The target was a NIPSNAP protein from Pseudomonadota.

Target sequence: MSNSLWIHYARPRPHWYRLSETERREKQARWDQLAKQAIQAGAARIGVYHIRGQHDFQTVELWHFPDAEAAFAHWANLTAAAYNEWFAFSNNIGLPLENSAYEHAGS

Starting antibody Fv, with VH and VL each numbered sequentially: VH: EVKLDETGGGLVQPGRPMKLSCVASGFTFSKYIMNWVRQSPEKGLEWVAQIYIDLNETETYYSDSVKGRFTISRDDSKSSVYLQMNNLRVEDMGIYYCTGKKGSVDYWGQGTSVTVSS VL: DVVMTQTPLSLPVSLGDQASISCRSSQSLSEKLELFLLRWYLQKPGQSPKVLIYKVSERYSGVPDRFSGSGSGTDFTLKISRVEAEDLGVYFCSQGFVGSWTFGGGTKLEIK

The two are predicted to dock like this:
């Protein structure tokens, strides 16, 4: 059940800090609901970390998705919920080295 | 091989408690979203409660019809999920299934019957 | 909450016929992850439900290719191209989301 690794780096944009605590919590609640939706659809969170040693991003989340389609669907949902307006982010999708070449060969 | 085995059903009077158990075998149940679903002729299939682990925290959810009366719990060392049902009502009667889901995987037990009658 | 409405309630068929069962949601299921959670089940007499189709159209392992699922938005369909005796029973659709999992009322597939 770990066909795809999703690596999500994020940093709040400067205007995030101008919101009230209540406004930030409301927006975070929306994105938390989307994370739970992804989990119900087969995703699993491996961990969430603050990262150090570089300045581009503040946090990293590591997830397993059942396939790349599910990972892209979650990414699309975050974007539709204006996540990219408040957070700069970068995503990578990792595939198992031995099986990455033919994951959906029958399509 | 894969098995979900529900026990603990039977006859109970309204207002009394009952505890259901579900033992999982043949898979690592701790990585699954576990549910109780009940079935009655009047309401068909009705989701009751859900439990899973996310980032080492237990998440639980309940349908509105049972919230405050039922408690779902788990014991990983026994590969078991439980449903503590308090203050049972006639409308809680039915067959209770334990289910386990992870992505496309969708396991159901055989069910245990709960009869609520005076 | 999302209500799932199935039609017909009862579907009498002859063996070898095509069968079609409809499931309609009270709210559009337009997001891809919502569609990932749309499933079809078969419950044979005296048994628990068993999954046939997930993600609207994907067959579960071991499910014959005479079963197919389709749909989008509010309208979803399960088709059986040639009904066999082992297909008889009650079919349910379902949709699920965080803290909510709802089922259609069922469609009984039975011999004329």
């Amino acid at each position: 059940m770990s066909n795809s690794l999703w690596i999500h780096y994020a940093r709040p944009r400067p205007h995030w800090y101008r919101l009230s605590e209540t406004e930030r919590r409301e927006k975070q609640a929306r994105w938390d609901q989307l994370a739970k939706q992804a989990i119900q659809a087969g995703a699993a969170r491996i961990g969430v970390y603050h990262i150090r040693g570089q300045h581009d991003f503040q946090t990293v989340e590591l997830w397993h998705f059942p396939d790349a389609e599910a990972a892209f669907a979650h990414w699309a949902n975050l974007t539709a919920a204006a996540y990219n307006e408040w957070f700069a982010f970068s995503n990578n999708i990792g595939l198992p080295l031995e099986n990455s070449a033919y994951e959906h060969a029958g399509s | 091989e894969v098995k979900l085995d529900e026990t603990g059903g039977g006859l109970v009077q309204p207002g009394r408690p009952m505890k259901l158990s579900c033992v999982a075998s043949g898979f690592t149940f701790s990585k699954y979203i576990m549910n109780w679903v009940r079935q009655s002729p009047e309401k068909g299939l009705e989701w009751v409660a859900q439990i899973y682990i996310d980032l080492n925290e237990t998440e639980t959810y309940y349908s509105d019809s049972v919230k405050g009366r039922f408690t779902i719990s788990r014991d990983d060392s026994k590969s078991s999920v439980y449903l503590q049902m308090n203050n049972l009502r006639v409308e809680d009667m039915g067959i209770y299934y334990c289910t386990g889901k992870k992505g496309s995987v969708d396991y159901w037990g055989q069910g245990t019957s709960v009869t609520v009658s005076s | 909450d999302v209500v799932m409405t199935q039609t017909p309630l009862s579907l009498p068929v002859s063996l070898g016929d095509q069968a079609s069962i409809s499931c309609r949601s009270s709210q559009s299921l337009s997001e891809k992850l919502e569609l990932f959670l749309l499933r079809w089940y078969l419950q044979k007499p005296g048994q628990s439900p068993k999954v046939l189709i997930y993600k609207v159209s994907e067959r579960y392992s071991g499910v014959p290719d005479r079963f197919s699922g389709s749909g989008s938005g509010t309208d979803f369909t399960l088709k059986i191209s040639r009904v066999e005796a082992e297909d008889l029973g009650v079919y349910f659709c379902s949709q699920g989301f965080v803290g909510s999992w709802t089922f259609g009322g069922g469609t009984k597939l039975e011999i004329k």

Every structure and every effect on binding described here came from computational prediction, not from measurement.

The first design carried VL Leu33→Asp, in CDR-L1, and was predicted to diminish binding. Leucine had rested against the target's helical residues Gln37, Ala38, Ala73 and His74. Aspartate kept the contact with Gln37 and hydrogen-bonded to the backbone of Ala38, but lost the other two partners. That bond probably could not repay the cost of placing a charge on a largely nonpolar patch. The starting design remained the running best.

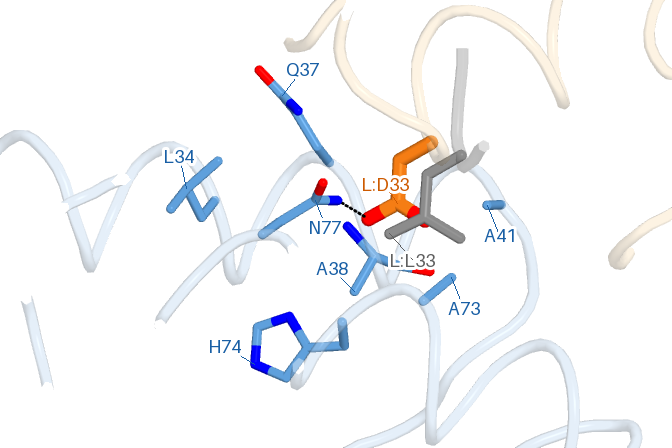
VL Leu33→Asp is shown with the old side chain in gray, the new one in orange, and target residues including Gln37, Ala38, Ala73 and His74 in blue. These views use one predicted model apiece and draw its polar contacts as dashes; the discussion ignores those that don't recur across predictions.

In the same loop, VL Phe36→Tyr was computed to be favorable. Phenylalanine had touched target Ala41, Glu69 and Ala70. Tyrosine kept both alanines, traded Glu69 for Pro66 and Asp67, and formed hydrogen bonds to Asp67 and the backbone of Ala70. The added hydroxyl appeared to give the ring a polar anchor while preserving its nonpolar fit. This design became the running best.

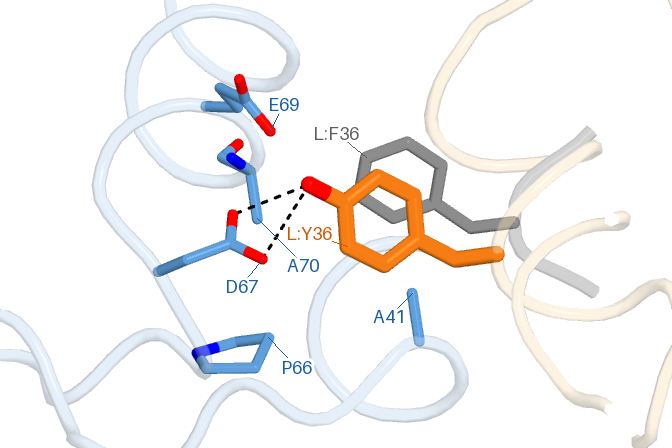
VL Phe36→Tyr is shown with target Ala41, Pro66, Asp67, Glu69 and Ala70.

With VH Gly103→Leu, in CDR-H3, the modelled interaction stayed about the same. Glycine had only grazed target Gly42, whereas leucine reached target Pro66. The new contact brought no evident benefit, and glycine was retained.

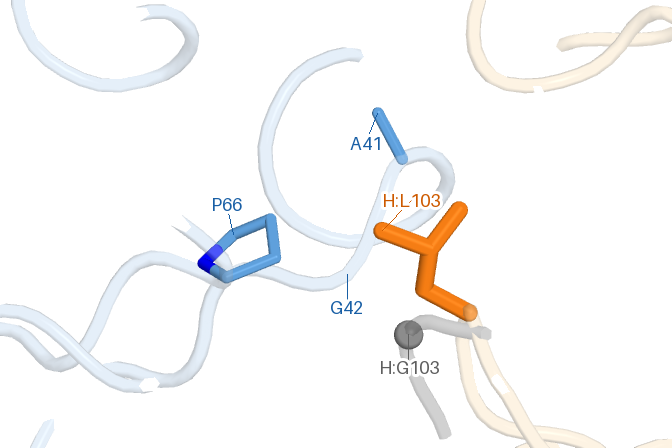
VH Gly103→Leu is shown with target Ala41, Gly42 and Pro66.

The edit VL Tyr36→His made the modelled interaction weaker. Histidine touched only target Ala70 and made neither of tyrosine's hydrogen bonds. Although it was both aromatic and polar, its smaller ring probably could not span the distance to target Asp67. Tyrosine stayed.

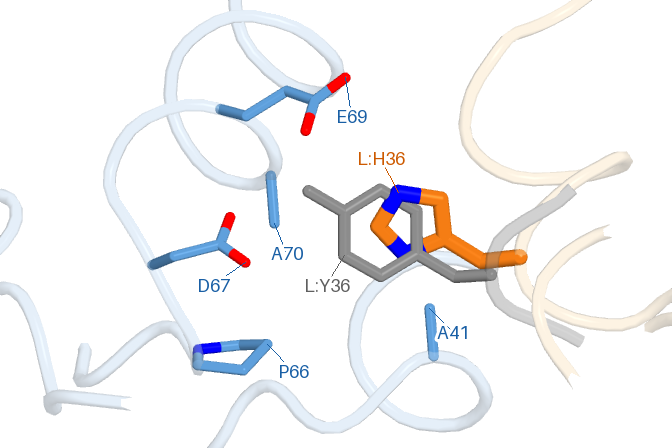
VL Tyr36→His appears beside target Ala41, Pro66, Asp67, Glu69 and Ala70.

At the same position, VL Tyr36→Ile was predicted to diminish binding sharply. Isoleucine still met target Ala41 and Ala70, but gave up Pro66, Asp67 and the hydrogen bonds. Nearby, VL Leu33 lost contact with target Ala70, and VL Lys55 in CDR-L2 lost its salt bridge to target Glu69. A short, branched side chain apparently both fell short of the target's loop and unsettled its neighbors. The edit was dropped.

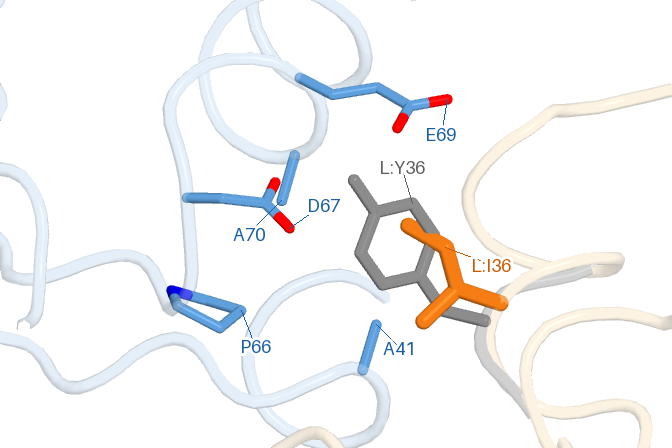
VL Tyr36→Ile is drawn with target Ala41, Pro66, Asp67, Glu69 and Ala70.

In CDR-H2, VH Leu55→Ile was computed to be roughly neutral. Leucine had lain along a target strand, against Arg45, Gly47 and Val48, while its isomer touched only Arg45. The contacts with Gly47 and Val48 therefore seemed to contribute little. The running best kept leucine.

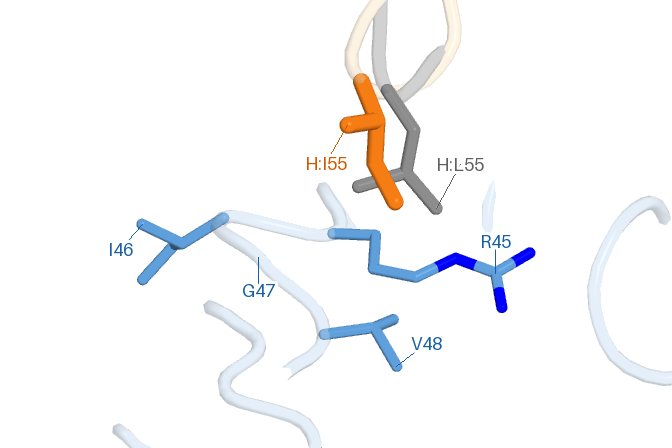
VH Leu55→Ile is shown with target Arg45, Ile46, Gly47 and Val48.

A design with VL Tyr36→Met was computed to be unfavorable. Flexible methionine reached target Ala41 and Ala70, but reproduced neither tyrosine's hydrogen bonds nor its contacts with Pro66 and Asp67. VL Lys32 came to touch target Glu69, while VL Lys55 lost its salt bridge to that residue. Nonpolar contact alone again seemed a poor substitute, and tyrosine was kept.

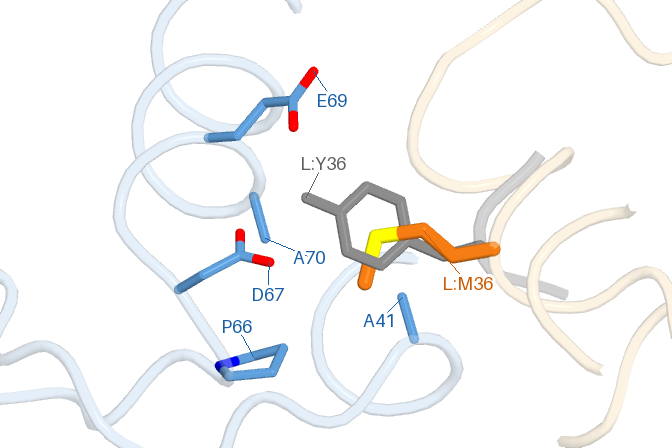
VL Tyr36→Met appears with target Ala41, Pro66, Asp67, Glu69 and Ala70.

When VL Tyr36→Trp was tried, the modelled interaction got weaker. The larger ring lay against target Glu69 and Ala70 without hydrogen bonding, and the salt bridge from VL Lys55 to Glu69 disappeared. Taken together, the variants suggested that this site rewarded a six-membered ring tipped with a hydroxyl more than bulk or aromatic character. The running best was unchanged.

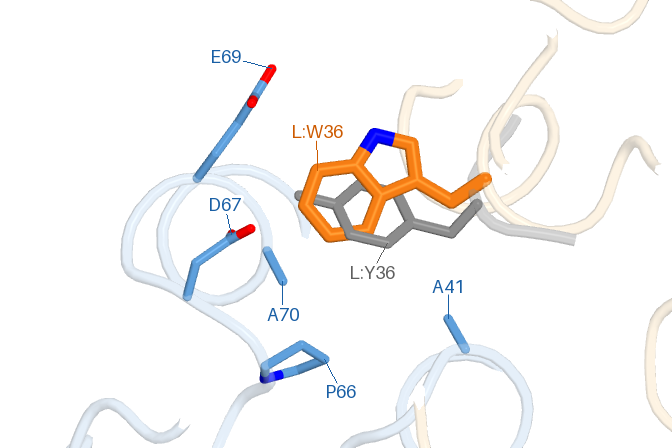
VL Tyr36→Trp is drawn beside target Ala41, Pro66, Asp67, Glu69 and Ala70.

One position along CDR-L1, VL Leu37→Tyr was predicted to diminish binding. Tyrosine preserved leucine's contacts with target Gln40 and Ala41, and also touched target Gln37 and hydrogen-bonded to its backbone. Elsewhere, however, VH Leu55 lost target Val48, VL Leu33 lost target Ala41, and VL Tyr36 no longer packed against target Asp67. Making room for the ring may have cost more than the local gains were worth, and leucine stayed.

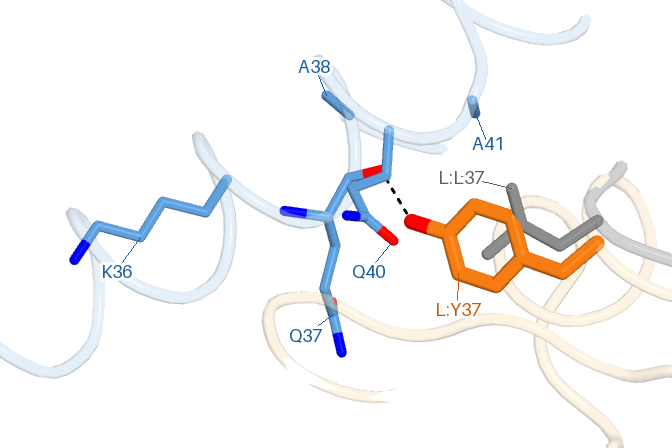
VL Leu37→Tyr is shown with target Lys36, Gln37, Ala38, Gln40 and Ala41.

The edit VL Glu31→Asp, also in CDR-L1, was predicted to boost binding. Glutamate had scarcely met Asn77 on a target helix, whereas aspartate formed a hydrogen bond with it. The charge was the same, so the gain probably came from a shorter, less mobile side chain that positioned its carboxylate better. VL Asp31 joined VL Tyr36 in the running best.

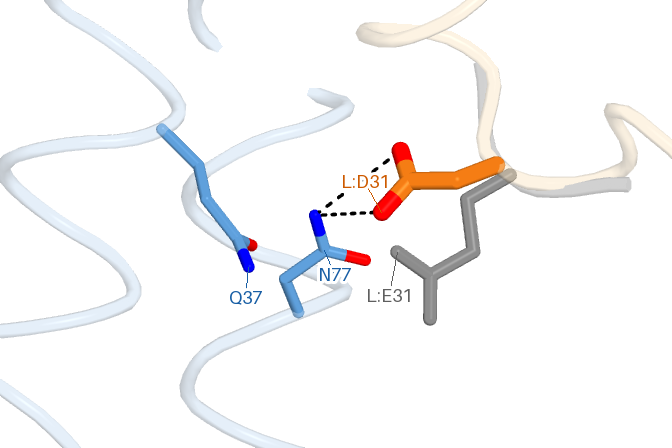
VL Glu31→Asp appears with target Gln37 and Asn77.

On that background, VL Leu33→Phe was computed to be unfavorable. Leucine by then contacted target Ala38, Ala41, Ala70, Ala73 and His74. Phenylalanine kept them all and added Gln37, and VL Lys32 settled against target Ala73, but VL Tyr36 lost its packing against target Pro66 and Asp67. The extra bulk may have displaced a more valuable neighbor. The edit was not kept.

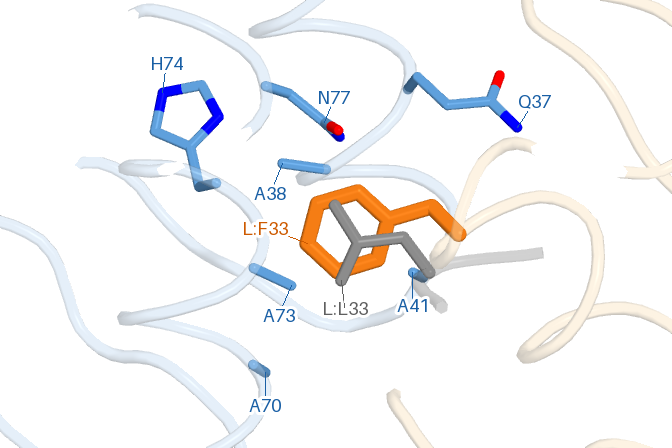
VL Leu33→Phe is drawn among target residues including Gln37, Ala38, Ala41, Ala70, Ala73 and His74.

With VL Lys32→Gly, in the same loop, the modelled interaction became weaker. Lysine had only brushed target Glu69 and Ala73, and glycine still brushed Ala73, so the contacts did not explain the result. A more flexible loop or the loss of a positive charge near Glu69 might have been responsible. Lysine remained.

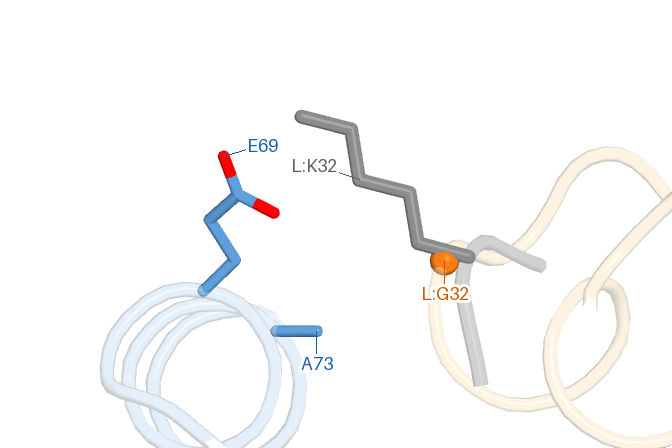
VL Lys32→Gly is shown with target Glu69 and Ala73.

In CDR-H1, VH Ile33→Thr was predicted to diminish binding. Isoleucine had pressed against Ile39 and Gln40 on a target helix, but the smaller, more polar threonine made no lasting contact. A hydrogen bond gained between framework residue VH Tyr61 and target Lys36 apparently did not make up for the lost packing. Isoleucine was retained.

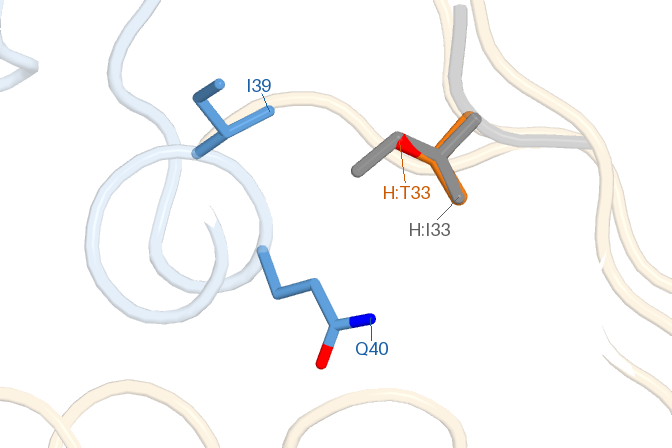
VH Ile33→Thr appears beside target Ile39 and Gln40.

The adjacent edit VH Tyr32→Pro made the modelled interaction stronger. Neither residue made steady contact with the target, but new hydrogen bonds appeared in CDR-H3, from VH Lys101 to the backbone of target Gln40 and from VH Ser104 to the backbone of target Ala41. Proline's restricted backbone, or the removal of the bulky tyrosine, may have let that loop settle differently. The edit was carried into the running best.

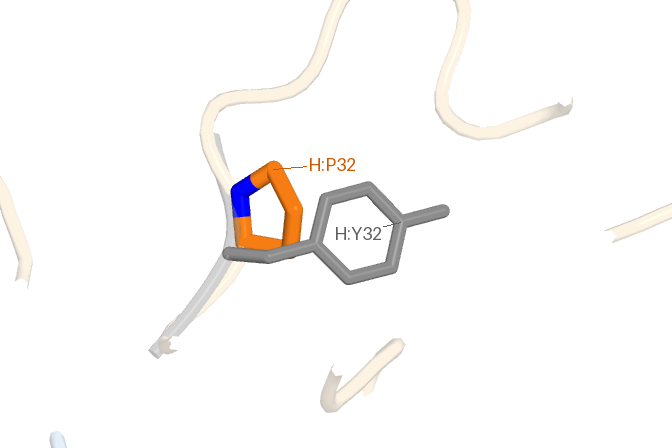
VH Tyr32→Pro is shown with no target residue close enough to be drawn.

Back in CDR-L1, VL Leu37→Asp was computed to be strongly unfavorable. Leucine had covered target Gln40 and Ala41, but the variant could not be placed reliably on the target, so its contacts were unknown. Burying a charge where a nonpolar side chain had fitted was a plausible cause. The edit was discarded.

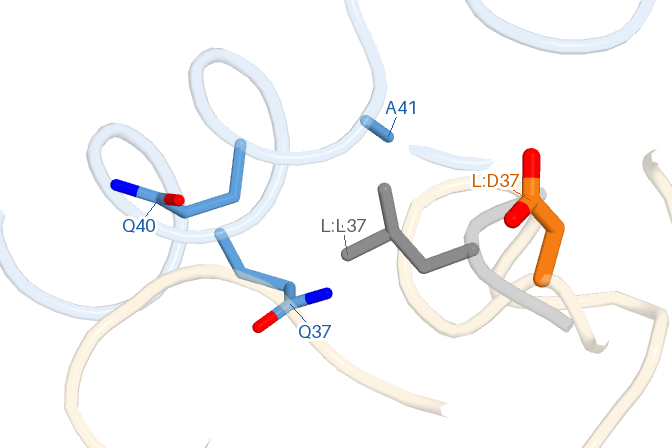
VL Leu37→Asp is laid onto the earlier design's pose, with target Gln37, Gln40 and Ala41.

VH Ile33→Thr was then tried again, now beside VH Pro32, and was once more predicted to diminish binding. Threonine again lost the contacts with target Ile39 and Gln40. VH Asp54 gained packing against target Arg45 and VL Phe97 against target Gln37, while VL Tyr36 lost target Ala41 and VL Val98 lost target Gln37. The same outcome on two backgrounds suggested that isoleucine's own packing mattered, and the running best stood.

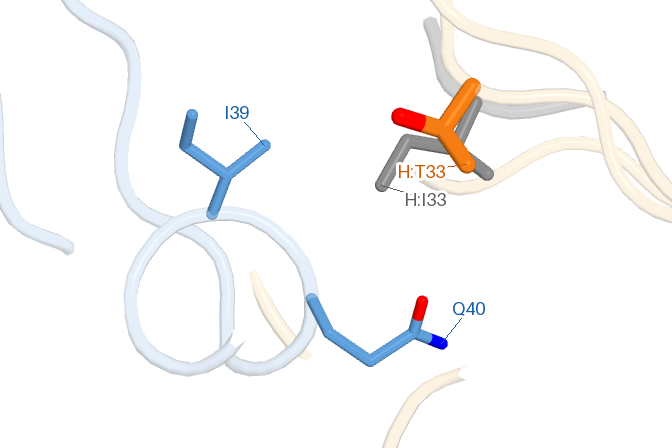
VH Ile33→Thr is drawn with target Ile39 and Gln40.

The best design overall was VH Tyr32→Pro + VL Glu31→Asp + VL Phe36→Tyr. It was predicted to bind far better than the starting design, and its interface was modelled with confidence.

Final sequence: VH: EVKLDETGGGLVQPGRPMKLSCVASGFTFSKPIMNWVRQSPEKGLEWVAQIYIDLNETETYYSDSVKGRFTISRDDSKSSVYLQMNNLRVEDMGIYYCTGKKGSVDYWGQGTSVTVSS VL: DVVMTQTPLSLPVSLGDQASISCRSSQSLSDKLELYLLRWYLQKPGQSPKVLIYKVSERYSGVPDRFSGSGSGTDFTLKISRVEAEDLGVYFCSQGFVGSWTFGGGTKLEIK

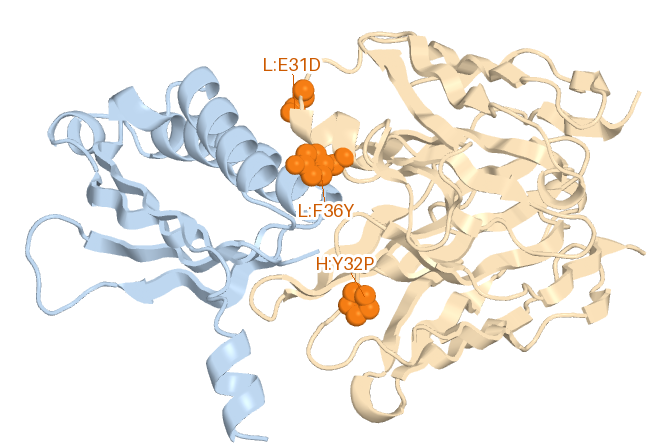
The whole final complex is shown with the target in pale blue, the binder in pale orange, and the side chains that differ from the start as orange spheres.

Against this target, the predictions favored a CDR-L1 that combined closely fitted nonpolar side chains with well-placed hydrogen bonds. Tyrosine at VL 36, bonded to target Asp67 and the backbone of Ala70, outperformed phenylalanine, histidine, isoleucine, methionine and tryptophan. Leucines at VL 33 and 37 suited the alanine-rich helical surface, and a short aspartate at VL 31 suited target Asn77. In VH, the predictions favored isoleucine at 33, against target Ile39 and Gln40, and proline at 32, which came with hydrogen bonds from CDR-H3 to the target's backbone.

The modelled interface also included salt bridges from VL Lys55 to target Asp67 and Glu69 and from VH Asp54 to target Arg45, and a hydrogen bond from VH Gln50 to target Gln40, though no edit tested these directly. The predictions argued against acidic or bulky aromatic residues at VL 33 and 37, glycine at VL 32, and a small polar residue at VH 33. Added contacts gave no predicted gain when they came at the expense of the packing between VL Tyr36 and target Asp67.